The binder covered a helical face of a sigma factor from an unclassified Paenibacillus, where a patch of aromatic and aliphatic side chains lay inside a rim of charged ones. All structures here were modelled, and every effect on binding is a prediction drawn from them, not a measurement.

Target sequence: MNEMDIKPWLIRMSQGDEEAFRAVYDLTRDQAYGLIYYLAPNKQEVPDIMSEVYIELIKSLDNYEQGQKFSSWFNGLIIRQVRNWKRKSWLAKESYAGKGEGSIFRTASFGVGRSSIPPE

Starting binder: EIIERFKKEARKLVRIVEENKKPSEELMEEALRLYIFAMFYYDSLEPNGPSPDEGVRKEIINEVEALFKYLRRLIRKLRRRRKQ

Predicted complex (target, then binder):
Amino acid sequence: MNEMDIKPWLIRMSQGDEEAFRAVYDLTRDQAYGLIYYLAPNKQEVPDIMSEVYIELIKSLDNYEQGQKFSSWFNGLIIRQVRNWKRKSWLAKESYAGKGEGSIFRTASFGVGRSSIPPE
Amino acid sequence: EIIERFKKEARKLVRIVEENKKPSEELMEEALRLYIFAMFYYDSLEPNGPSPDEGVRKEIINEVEALFKYLRRLIRKLRRRRKQ
């Protein structure tokens, strides 16, 4: 991914430009796919995780600081989304509990304490 | 499997939009999720080799095109609300 090529598209995308979103996707899809494919234990999950990554990209783009390399920031976002996906899967299948003592430097809070969805 | 999932979600999205009184953030996220899913499938059909079933390929392309036009309107509405 060429950092100089993506920055004008990122600016336009943050302004809601639909064409810019497609351009950003085209420039980043191989990176996202490769990393998700490497990290995901089940290849059937790859399309769903791709969708979650790009949703989060749109929601979190304001947090991207122009002084950072976008590819590095995006890698961190991807890794976080895959870990959130795995954690949800672990909790659903087993009471992993995720005591997380010591070995967890991952800063993603799993969504338990961030329920913004109204209960029905 | 994946084709049927795509069709089901696309039809669901159309129903939700038709019943839409006000676009919500959840509605916009669902629309974008389906849009990204369709883009991923469209690209998978092009780069590495054609599906051996030409009829299936054409059906997916037609569904993606129709969905793309519809999502374009939804993305524009989301952009205007977010940007002020």

At the start, binder helix 2 laid Leu32, Tyr35, Ile36, Met39 and Phe40 across the patch, which included target Phe21, Tyr25, Met50, Tyr54, Ile55 and Ile58. Helix 3 added salt bridges at the rim. Each trial was made on the incumbent, the best design up to then, and compared with it.

Trial 1 was I36N/F68Y. Binder Ile36 had rested against target Phe21, Ser51 and Tyr54, while Phe68 in helix 3 only grazed target Glu18. The pair was predicted to diminish binding and was dropped. The variant could not be placed reliably on the target. A polar amide may have suited the aromatic patch poorly, though the edits were not separated.

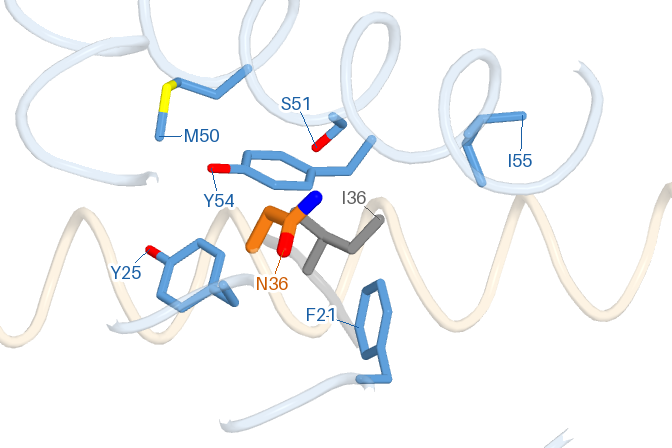
I36N overlaid on the earlier pose near target Phe21, Ser51 and Tyr54, with the old side chain gray, the new one orange and target residues blue. In every panel, a dashed line is a polar contact in that particular model; only those that persist from model to model count as bonds in the text.

In trial 2, E29D shortened a helix 2 glutamate that had formed a salt bridge with target Lys59. By the model, this variant was less likely to bind, and it was set aside. No dependable pose emerged, so contacts could not explain why. Aspartate's weaker preference for helices was one possible cause.

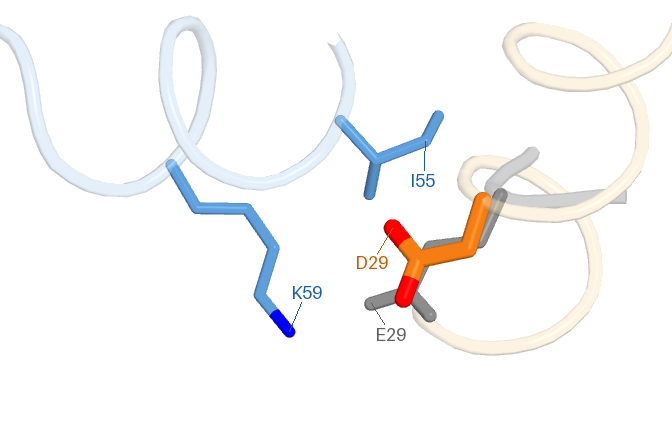
E29D overlaid on the earlier pose, beside target Ile55 and Lys59.

Trial 3, K83A, trimmed a lysine at the end of helix 3 that had no lasting contact with the target. Predicted binding was about the same, and the incumbent stayed. The alanine made no steady contact either, although the pose shifted and binder Asp43 gained a hydrogen bond to target Tyr25.

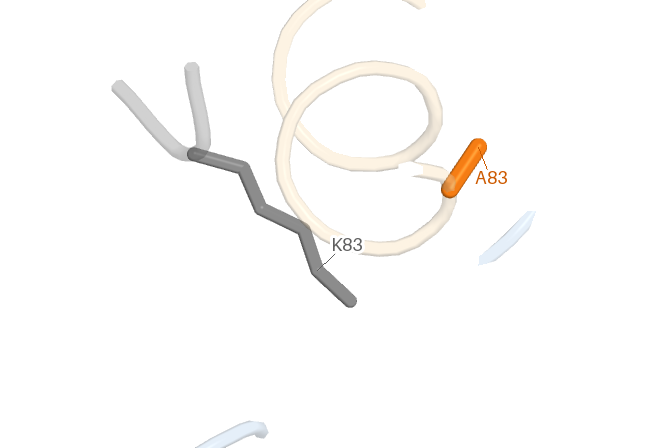
K83A, with the old binder overlaid on the new pose and no target residue near enough to draw.

Y42D, in trial 4, replaced a helix 2 tyrosine that had not consistently touched the target. The edit was predicted to diminish binding and was discarded. No trustworthy placement was found. Aspartate may have unsettled the main contact helix, but there were no contacts to confirm that.

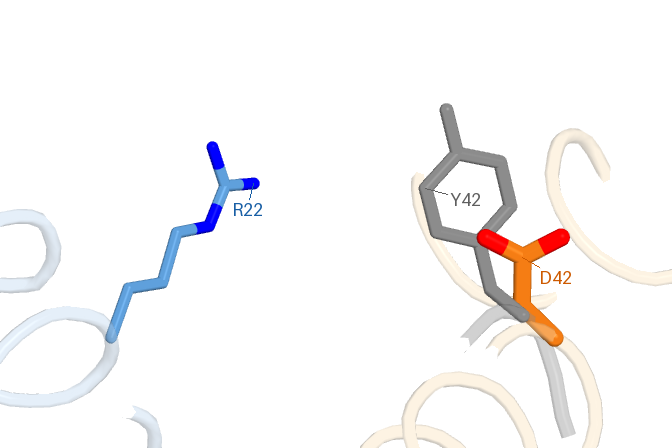
Y42D, shown with target Arg22.

Trial 5 combined E29N/S44Y/R72F. Binder Glu29 had paired with target Lys59, Ser44 in helix 2 had no steady partner, and Arg72 in helix 3 had formed a salt bridge with target Glu18. Together the edits were predicted to boost binding, and the variant became the incumbent. In a shifted pose, Asn29 lay against target Ile55, and Phe72 against target Gly16 and Glu18. Tyr44 leaned on target Arg29 and Tyr33 and hydrogen-bonded to target Asp30 and the nearby backbone. The added aromatic surface plausibly outweighed the lost salt bridges, but no single edit could be credited.

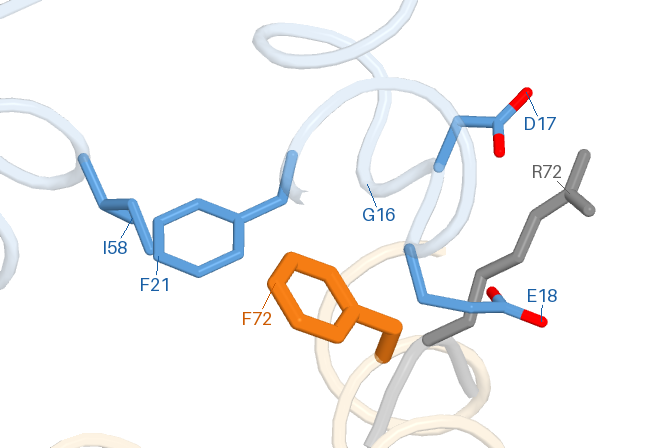
R72F near target Gly16, Glu18 and Phe21, with the old binder overlaid on the new pose.

Trial 6, F37D, put a charge in helix 2 where a ring had touched target Pro47 and Phe110. The model made this design more likely to bind, and it was carried forward. The pose moved again, and Asp37 met target Ser103 and Phe105 and accepted a hydrogen bond from the backbone of target Ile104. That bond, or new packing elsewhere, may have offset the closeness of the target's like-charged Asp48.

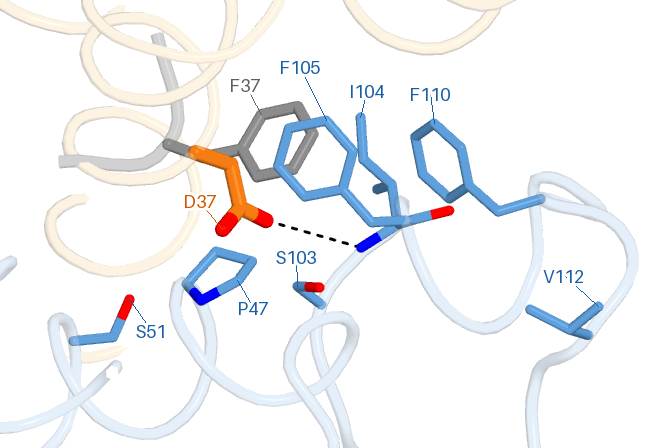
F37D among target Pro47, Ser103, Ile104, Phe105 and Phe110.

In trial 7, R5Q neutralized a helix 1 arginine without a steady target contact. Predicted binding diminished, so the arginine stayed. Gln5 touched target Ile104, but binder Met39 and Glu65 both lost hold of target Arg22, and binder Phe68 left target Ile58. These distant losses may have cost more than the new contacts returned.

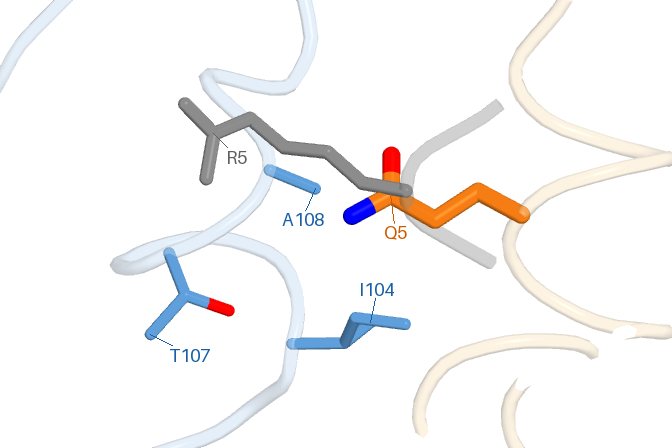
R5Q beside target Ile104, Thr107 and Ala108.

Trial 8 was R33I/F68Y/K69I. Binder Arg33 in helix 2 and Lys69 in helix 3 had formed salt bridges with target Glu52 and Glu19, respectively, and Phe68 had contacted target Phe21 and Ile58. By the model, the variant was far less likely to bind, and it was rejected. The isoleucines kept some packing but could not pair with the glutamates, and Tyr68 retained only target Phe21. Lost charge pairing was a likely cause, though the tyrosine could have contributed.

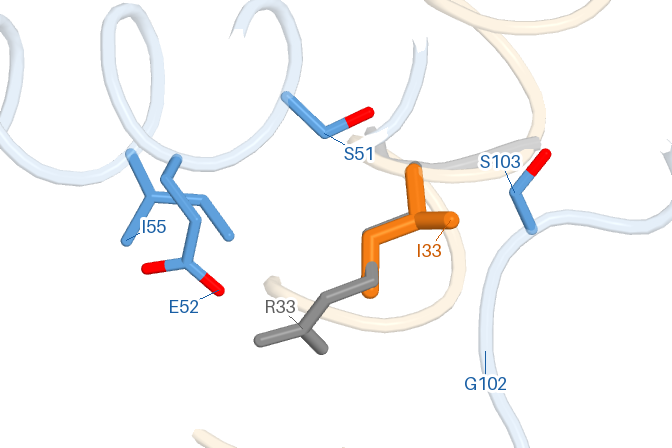
R33I near target Ser51, Glu52 and Ile55.

R76M followed in trial 9. This helix 3 arginine had hydrogen-bonded to the backbone of target Ser14, touched target Gly16 and paired with target Asp62. The edit was predicted to boost binding and was kept. Met76 gave up the polar interactions and simply rested on target Ser14 and Gly16. A flexible nonpolar chain perhaps fitted there without the cost of partly burying a charge.

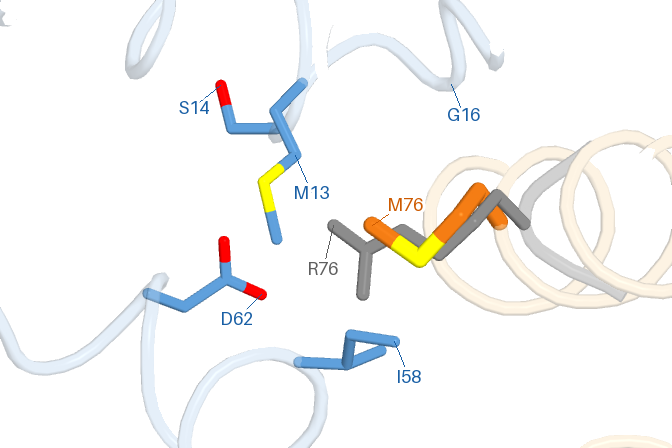
R76M with target Ser14, Gly16 and Asp62.

Trial 10, V14A/E46R, changed a helix 1 valine and a loop glutamate, neither in regular contact with the target. The resulting design was more likely to bind, by the model, and took over as incumbent. Neither new side chain found a steady partner, although binder Leu45 now reached target Phe105. The contacts left the gain largely unexplained.

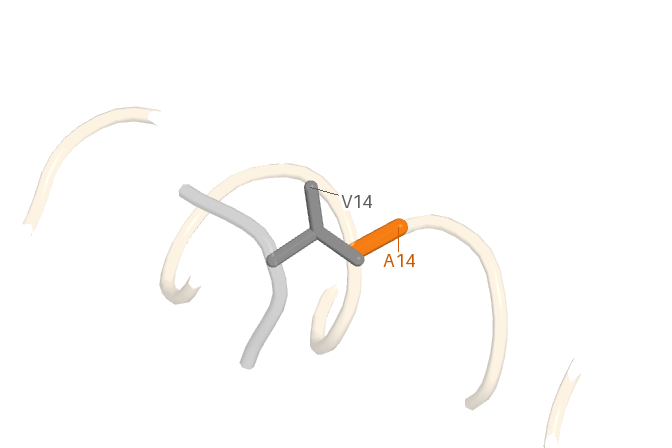
V14A, with no target residue close enough to be shown.

Trial 11 brought N29M/I36F/F40Y/E65Q. Binder Asn29 had touched target Ile55, and Ile36 had sat among target Tyr25, Met50, Ser51 and Tyr54. Binder Phe40 had contacted target Tyr33, Val46, Pro47, Met50 and Phe105, while Glu65 in helix 3 paired with target Arg22. The set was predicted to diminish binding sharply and was not kept. The pose shifted, and although Met29 still met target Ile55, neither Phe36 nor Tyr40 reached target Met50. Gln65 traded the salt bridge for a hydrogen bond to target Glu18. Extra bulk may have unseated helix 2, but no edit was tested alone.

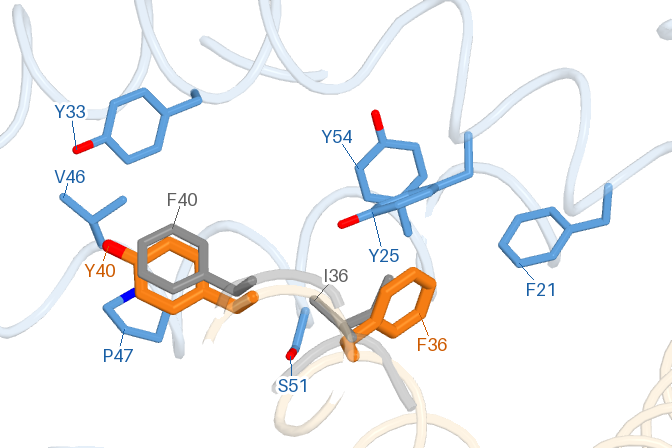
F40Y and I36F against target Phe21, Tyr25, Tyr33, Pro47 and Tyr54.

Trial 12 was R33K/Y41R/F68L/M76F. In helix 2, Arg33 had paired with target Glu52 and Tyr41 had leaned on target Phe105. In helix 3, Phe68 had touched target Phe21 and Ile58, and Met76 target Ser14 and Gly16. The model judged the variant much less likely to bind, and the incumbent held. In an altered pose, Lys33 kept only target Ile55, Arg41 had no stable partner, Leu68 merely brushed the target, and Phe76 added target Ile58. As in trial 8, the bridge to target Glu52 was gone, which made its loss a suspect without isolating it.

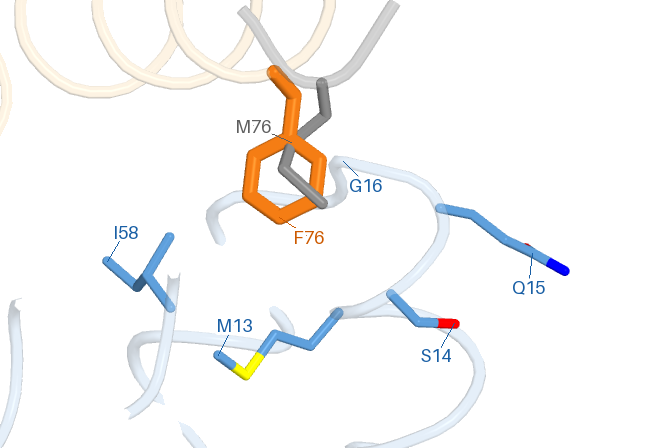
M76F near target Ser14, Gly16 and Ile58.

In trial 13, R79K exchanged a helix 3 arginine that had hydrogen-bonded to the backbone of target Ile58. Predicted binding was essentially unchanged, and the edit was not adopted. Lys79 only skimmed target Ile58 and Lys59, suggesting that the hydrogen bond had counted for little in this pose.

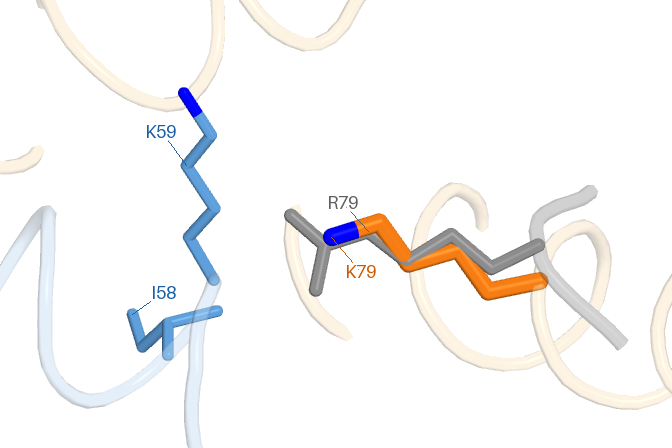
R79K beside target Ile58 and Lys59.

Trial 14 joined E1S/E54P/F68L/R79K. Neither binder glutamate, both in loops, had a steady target contact. Phe68 had lain against target Phe21 and Ile58, and Arg79 had bonded to the latter's backbone. The combination was predicted to boost binding and became the incumbent. Ser1 and Pro54 stayed off the interface, and Leu68 hardly reached it. Lys79 kept the backbone bond, touched target Lys59 and formed a salt bridge with target Asp62. As the pose shifted, binder Glu25 and Asn29 engaged target Lys59, and helix 1 released target Ile104. Since R79K alone had been neutral, the gain probably depended on the other edits and this reseating.

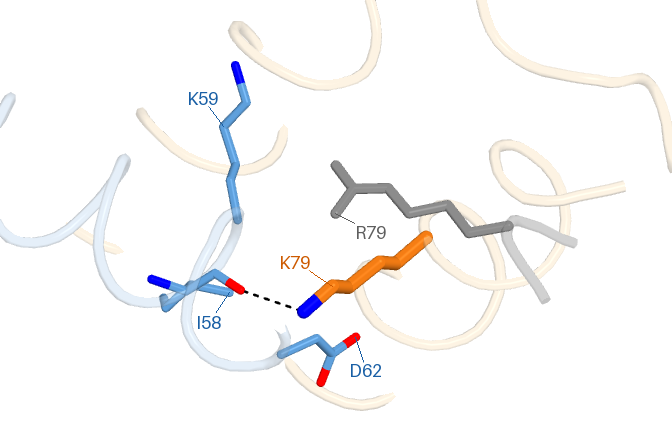
R79K with target Ile58, Lys59 and Asp62, the old binder overlaid on the new pose.

Trial 15 was R5M/L32I/L34Y. Binder Leu32 had nestled against target Ile55, Ile58 and Lys59, whereas Arg5 and Leu34 had no lasting target contacts. By the model, binding became less likely, and the edits were dropped. Ile32 kept the same partners and Met5 and Tyr34 gained none, but binder Glu25 lost its salt bridge to target Lys59. That loss, or a β-branched residue in helix 2, may have been responsible.

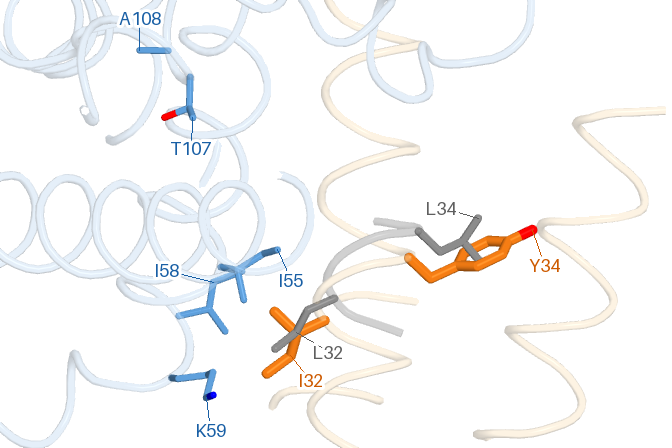
L32I and L34Y with target Ile55, Ile58, Lys59 and Thr107.

In trial 16, E65R reversed the charge of a binder residue that had paired with target Arg22 while lying near target Glu19. Predicted binding stayed about level, so the glutamate remained. Arg65 made only glancing contact with target Arg22, and binder Lys69 no longer sat close to that arginine. Relief of repulsion may have balanced the lost salt bridge.

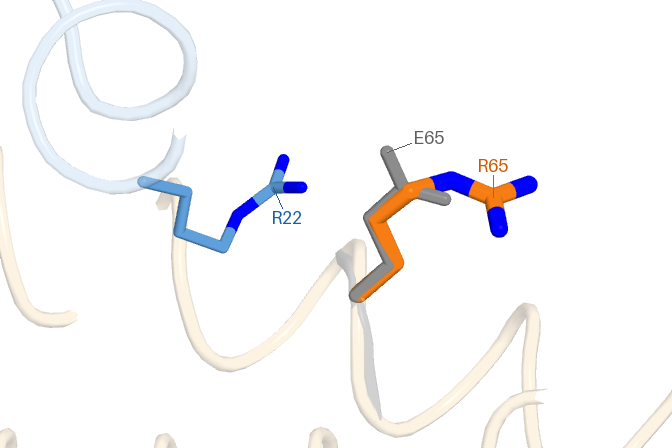
E65R beside target Arg22, with the old binder overlaid on the new pose.

The best design overall came from trial 14 and carried E1S/V14A/E29N/F37D/S44Y/E46R/E54P/F68L/R72F/R76M/R79K. By the model, it was far more likely to bind than the start, and its interface was predicted with confidence.

Final binder: SIIERFKKEARKLARIVEENKKPSEELMNEALRLYIDAMFYYDYLRPNGPSPDPGVRKEIINEVEALLKYLFRLIMKLKRRRKQ

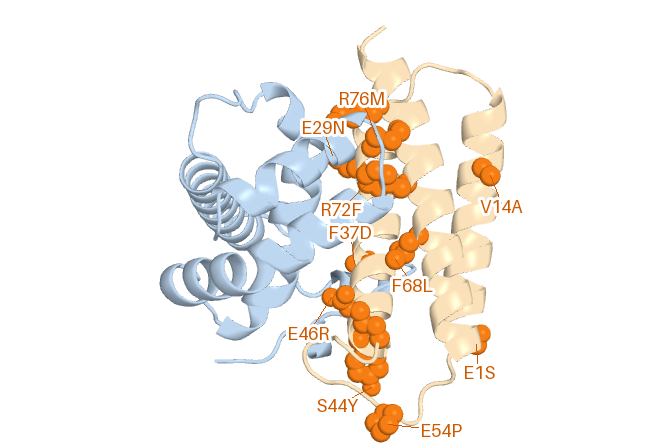
The whole final complex, with the target pale blue, the binder pale orange and side chains that differ from the start as orange spheres.

The predictions favored a nonpolar stripe on binder helix 2, made of Leu32, Tyr35, Ile36, Met39 and Phe40, over target Phe21, Tyr25, Met50, Tyr54, Ile55 and Ile58. Binder Phe72 and Met76 extended that cover to the target loop at Gly16. Polar partners lined the rim: binder Glu25 and Asn29 for target Lys59, Arg33 for target Glu52, Asp43 for target Arg29, Arg46 for target Asp26, Lys69 for target Glu19, and Lys79 and Lys83 for target Asp62. Binder Asp37 and Tyr44 arrived with predicted gains but had no steady contacts in the final pose, and positions 65, 79 and 83 each tolerated a single edit.

The predictions disfavored aspartate at binder positions 29 and 42 and glutamine at 5. On the weaker evidence of combined edits, they also argued against making position 36 polar, enlarging 36 and 40 together, or giving up the salt bridges of Arg33 and Lys69.